User: The target is the Phage-Barnase-EndoU-ColicinE5/D-RelE like nuclease 3 domain-containing protein from the Microgenomates group: MHLLKGAAKDFFKKNKYVYSPTFRKEKIFLNSKGINHLFYKGSRSGRNLKEVQTRIKLLPRAITLLKLMPIAQEEDFYIQDKVKYKFWAFEGVVKGKKIKVIVRQIGNGNKHFWSVIPSWRKNRFGIVNSRKKLSKT
The starting nanobody is: QVQLVESGGGLVQPGRSLRLSCAASGYPLSFFESAWYRQAPGKQRELVASIGIDGSTNYADSVKGRFTISRDNGKNTVYLQMNSLKPEDTAVYYCNVDDDKYWGQGTQVTVSS

Here is the predicted structure of the unmutated complex.
Amino acid sequence: MHLLKGAAKDFFKKNKYVYSPTFRKEKIFLNSKGINHLFYKGSRSGRNLKEVQTRIKLLPRAITLLKLMPIAQEEDFYIQDKVKYKFWAFEGVVKGKKIKVIVRQIGNGNKHFWSVIPSWRKNRFGIVNSRKKLSKT
Amino acid sequence: QVQLVESGGGLVQPGRSLRLSCAASGYPLSFFESAWYRQAPGKQRELVASIGIDGSTNYADSVKGRFTISRDNGKNTVYLQMNSLKPEDTAVYYCNVDDDKYWGQGTQVTVSS
Repeated sequence: MHLLKGAAKDFFKKNKYVYSPTFRKEKIFLNSKGINHLFYKGSRSGRNLKEVQTRIKLLPRAITLLKLMPIAQEEDFYIQDKVKYKFWAFEGVVKGKKIKVIVRQIGNGNKHFWSVIPSWRKNRFGIVNSRKKLSKT
Repeated sequence: QVQLVESGGGLVQPGRSLRLSCAASGYPLSFFESAWYRQAPGKQRELVASIGIDGSTNYADSVKGRFTISRDNGKNTVYLQMNSLKPEDTAVYYCNVDDDKYWGQGTQVTVSS
């Protein structure tokens, strides 16, 4: 886990932000909020090692997806203590892997990377990941 | 304002089934991981099942093959289907969404002959 935290921090150092056509080329920041969410589900719930490894491995693909996507597929928000938490979901195939990337904005603050996950598309026979055959849908 | 409301608990005989529901309001479940936890008297709260943003699921070893977590994003509700219930499944079951910040009030499940 220590080596994975170092790798994530190094990646975020090299990629402090990305421009997204969805937001008129506004910056989407890769900051401590995004790093912490890679390792923890909530304030006290740690992710397992394989889950963390998978998410870190997807980070370069997440950057590519955000740079290329002209529109988010989903957006929604909630309000807590008069603060709006807004979310955008981007989904696509990058280098042969289907992924989902979540961007978050707190109030009027900067947009930041929140999550990257593998996004399996089910065919009629079950879940397909990596080298999946889309023609079966 | 975020609210989570659990329902569907009760008293059942061993081997029977229950379906728990957690209805969320003011919180879009499709953007977060959701989980069911349980706490038996005198024990720490434990993770039972979780469902990720992508629909992937994870289960405690003690419930694998018997319990199924699912989510209906249109109803903004997460479910726990509990089959082949055992006395050791007796607990208060809690719904939780991402970050441990939001919890329901709990619903009691009692498995007893």
Where is the site?

Expert: It spans target strands around Glu74–Gln80, Phe87–Ala89 and Trp114–Ile117, the Lys41–Asn48 loop, and helical residues His37, Glu51 and Arg55. Numbering is sequential along each chain, without an antibody scheme. All structures and binding changes here are computed, not measured.

User: Is the nanobody substitution D100S harmful or helpful?

Expert: Helpful, in the prediction, so it becomes the incumbent. The starting nanobody has no reliable placement, and Ser100 in CDR3 makes no lasting contact, so contacts leave the gain unexplained.

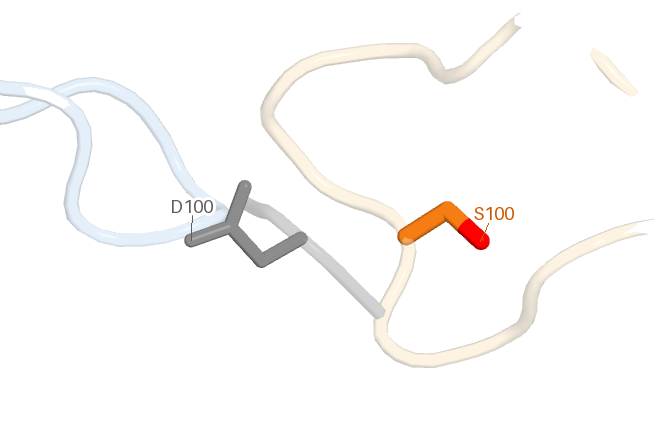
D100S, old binder overlaid on the new pose, with the old side chain gray, the new orange, and no target residue (otherwise blue) within range. In every panel, a dashed line is a polar contact in that particular model; the discussion ignores those that don't recur across predictions.

User: Claim: S56D+Y102R binds better than the incumbent. Agree?

Expert: Agree, it is predicted to bind better, and both substitutions stay. In CDR3, Arg102 keeps tyrosine's packing on target Gln80 and turns a hydrogen bond with Asp81 into a salt bridge. CDR2 position 56, previously free, grazes target Arg121 and Lys122. Charge pairing may help, but the pose also shifts.

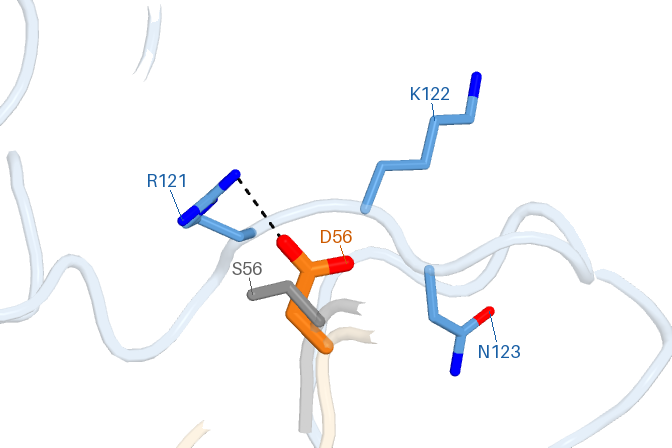
S56D near target Arg121, Lys122 and Asn123.

User: Does I53N lose or gain affinity?

Expert: It loses much predicted affinity. Ile53 in CDR2 rests against target Ile117, while the mutant finds no dependable pose. This incumbent may rely on that hydrophobic contact.

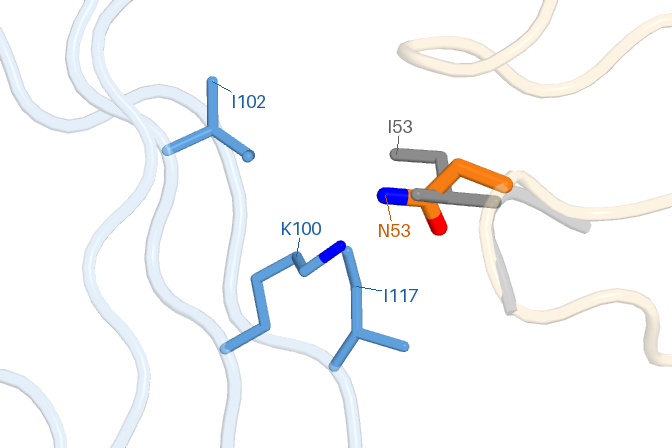
I53N overlaid on the earlier pose, near target Lys100, Ile102 and Ile117.

User: Does I53N+R102Y lose affinity?

Expert: Yes, the modelled loss is large, again without a reliable pose. It replaces both the isoleucine against target Ile117 and the arginine paired with Asp81. Since I53N alone does similar damage, this says little about position 102.

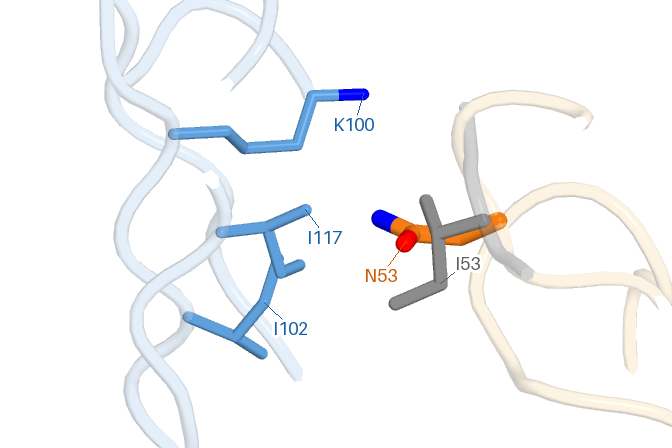
I53N from the double mutant, overlaid on the earlier pose near target Lys100, Ile102 and Ile117.

User: Is binding preserved, improved or reduced following P28K?

Expert: Sharply reduced, by prediction. Pro28 in CDR1 lies against target Asp76, Phe77 and Tyr78, and the lysine mutant cannot be placed confidently. Proline's compact, rigid ring probably suits this strand better than a long, flexible chain.

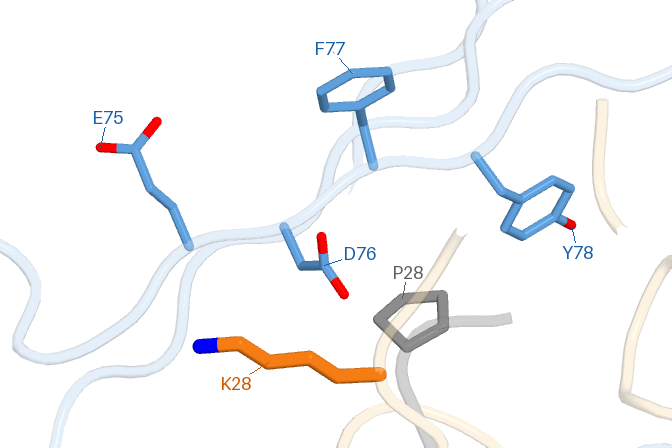
P28K beside target Asp76, Phe77 and Tyr78.

User: Does D98H harm or help the complex?

Expert: It is predicted to harm it. Asp98 in CDR3 hydrogen-bonds to target His37. Histidine packs against His37, Gly42 and Trp114 but gives up that bond, and binder Gln1 loses its bond to the target's Asp81 backbone. The added packing apparently does not compensate.

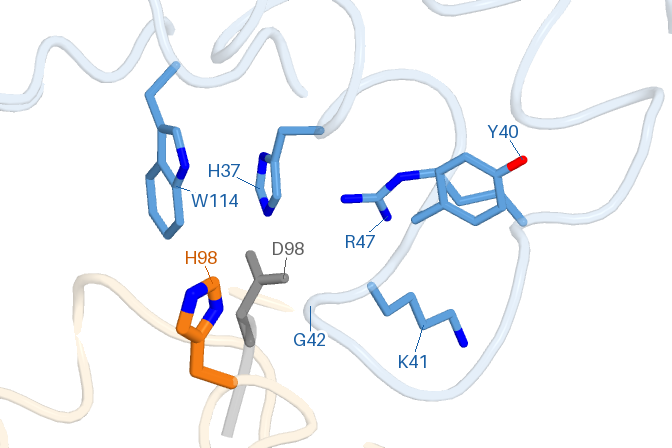
D98H among target His37, Gly42 and Trp114.

User: Claim: D99S+R102Y is a better binder. Agree or disagree?

Expert: Disagree; its computed binding is worse. These CDR3 positions still pack on target Trp114 and Gln80, respectively, but lose their salt bridges to Arg104 and Asp81. Either loss could be responsible.

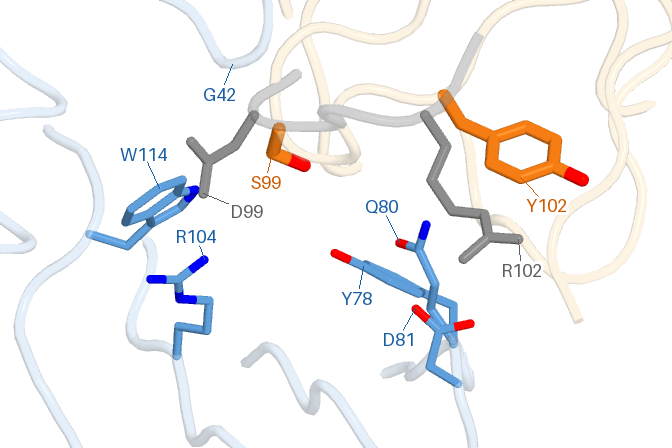
D99S+R102Y with target Gln80, Asp81, Arg104 and Trp114.

User: Is affinity gained or lost with E33W+I53V?

Expert: Lost, heavily, in the prediction, and no convincing pose remains. Glu33 in CDR1 forms salt bridges with target Lys41, Arg47 and Arg55, which tryptophan cannot do. Valine also shortens the side chain facing Ile117, so the blame cannot be assigned.

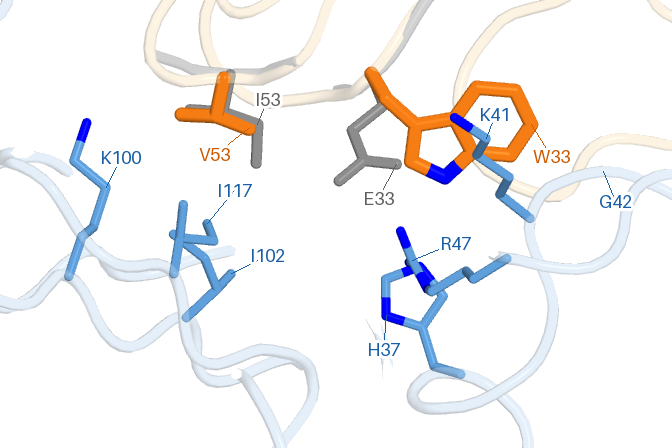
E33W+I53V overlaid on the earlier pose, near target Lys41, Arg47 and Ile117.

User: Does S50D+D54Y lose affinity?

Expert: No, predicted affinity is about the same, and the incumbent stays. Both CDR2 positions originally just brush the target. Asp50 gains a salt bridge with target Lys41, while Tyr54 hydrogen-bonds to Glu91 and packs on Lys100 and Ile117–Ser119. The contacts don't explain why this brings no gain.

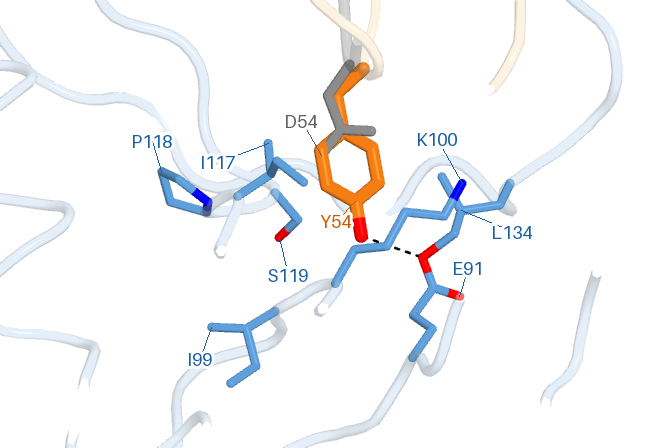
D54Y with target Glu91, Lys100 and Ile117–Ser119.

User: Does F32G+D98N preserve, improve or reduce binding?

Expert: It greatly reduces predicted binding and leaves the pose uncertain. Glycine removes the CDR1 ring lying against target Tyr78 and Phe87, and asparagine neutralizes the aspartate bonded to His37. Lost hydrophobic packing is a plausible cause, but neither substitution is isolated.

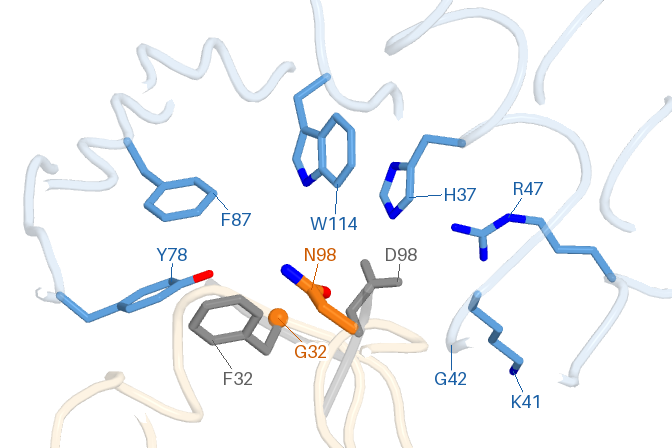
F32G+D98N overlaid on the earlier pose, near target His37, Tyr78 and Phe87.

User: Is S30R+F32L harmful or helpful?

Expert: Very helpful, as modelled, and this is the new incumbent. In CDR1, Ser30 has no steady partner, whereas Arg30 forms salt bridges with target Glu74 and Asp76. Leu32 keeps the packing on Tyr78 and Phe87. The pose shifts: binder Tyr27 bonds to target Gln80, and Glu33 replaces Asp98 in bonding to His37. Matching the acidic strand likely helps, though the substitutions share the credit.

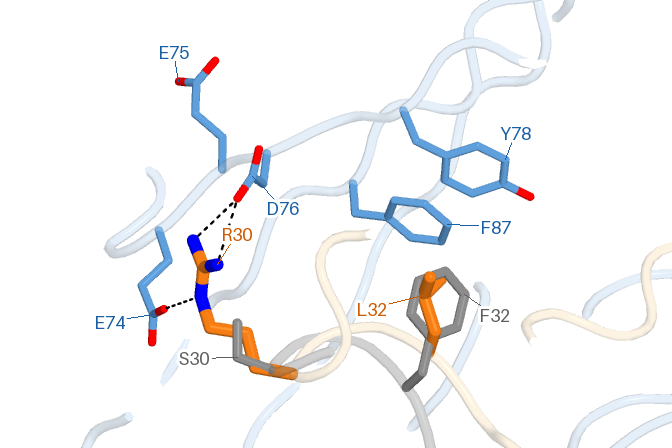
S30R+F32L with target Glu74, Asp76, Tyr78 and Phe87.

User: Claim: D56R beats this incumbent. Agree?

Expert: Disagree; it is expected to bind worse. In the current pose, binder Asp56 forms salt bridges with target Lys41, Arg47 and Arg55, despite nearby Glu51. Arginine loses them and settles against Trp120 as the pose moves. This basic cluster probably disfavors another positive charge.

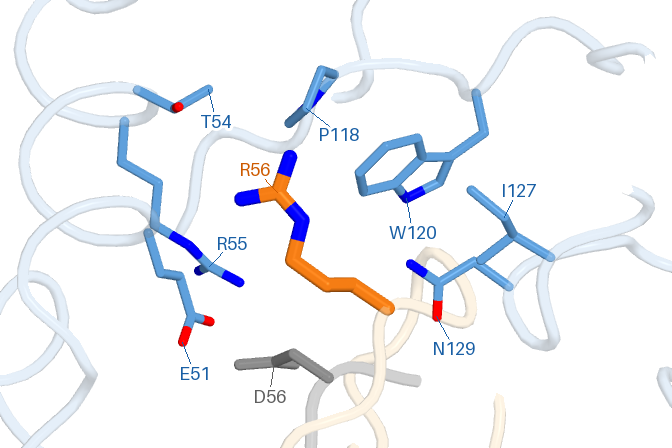
D56R near target Glu51, Arg55 and Trp120.

User: Does L32Y gain or lose affinity?

Expert: It loses a great deal of predicted affinity. Leu32 sits against target Tyr78 and Phe87, but tyrosine yields no trustworthy pose. Phenylalanine fits there earlier, so the hydroxyl may be the problem, or the shifted pose may leave less room for a ring.

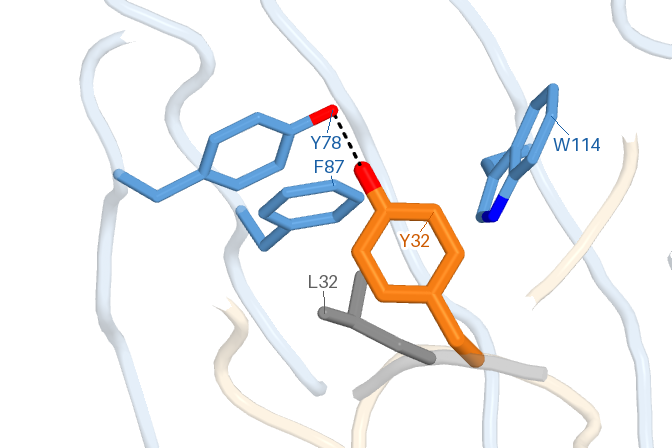
L32Y beside target Tyr78, Phe87 and Trp114.

User: Does S34P+I53N+D99S lose affinity?

Expert: No, it gains predicted affinity and becomes the incumbent. Asn53 keeps isoleucine's contact with target Ile117 and adds hydrogen bonds to Arg55 and Ser115. Position 99 trades bonds with target Ser43 for bonds with the Gly42 backbone and packing on Arg44. Pro34 in CDR1, like the serine it replaces, has no steady contact.

I53N and D99S both appear in earlier losing mutants. The changed pose or accompanying substitutions may now accommodate them, but no single substitution can be credited.

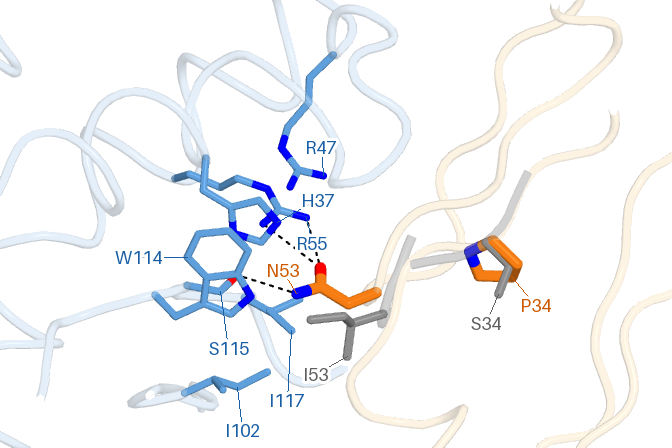
S34P+I53N near target Arg55, Ser115 and Ile117.

User: Is binding preserved, improved or reduced with F31M+G52S+D56E?

Expert: Greatly reduced, in the prediction. Phe31 in CDR1 packs broadly on target Glu74–Asp76, Phe87–Ala89 and Ile102; methionine loses Asp76, Trp88 and Ile102. Glu56 lacks aspartate's salt bridges to Lys41 and Arg47, and position 52 goes from skimming those residues to skimming Arg55. The pose shifts, and any of these substitutions could contribute.

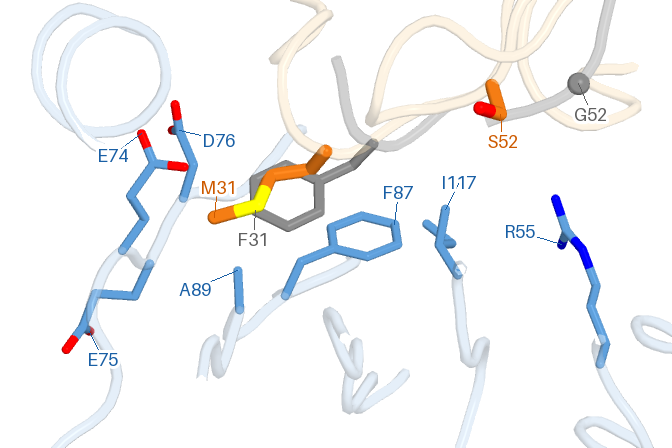
F31M+G52S with target Arg55, Glu74, Glu75, Phe87 and Ala89.

User: Which design is best overall?

Expert: The one carrying S30R+F32L+S34P+I53N+S56D+D99S+D100S+Y102R, with a confidently modelled interface and far better predicted binding than the start: QVQLVESGGGLVQPGRSLRLSCAASGYPLRFLEPAWYRQAPGKQRELVASIGNDGDTNYADSVKGRFTISRDNGKNTVYLQMNSLKPEDTAVYYCNVDSSKRWGQGTQVTVSS

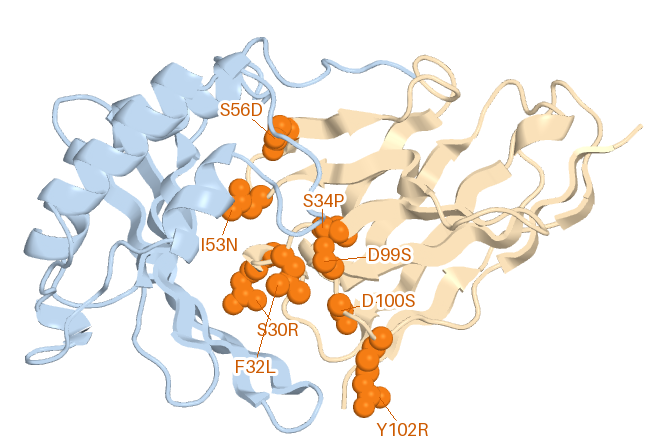
The final complex, target pale blue and binder pale orange, with side chains that differ from the start as orange spheres.

User: What does this target want from a binder?

Expert: The predictions favor CDR1 packing against the target's strands, with compact Pro28, aromatic Phe31 and hydrophobic Leu32. Around these they favor complementary charges: binder Arg30 for target Glu74 and Asp76, Arg102 for Asp81, and acidic Glu33 and Asp56 by Lys41 and Arg47. In the final pose, small polar residues complete the interface, with binder Asn53 bonding to Arg55 and Ser115, Ser99 to Gly42, and Ser100 to Gln80.

They disfavor lysine at 28, tyrosine at 32, arginine at 56 and, in the earlier pose, histidine at 98. Combinations that strip hydrophobic bulk from 31 or 32 along with acidic contacts also fare poorly. Asparagine at 53 is favored only in the later context, so it should not be transferred alone.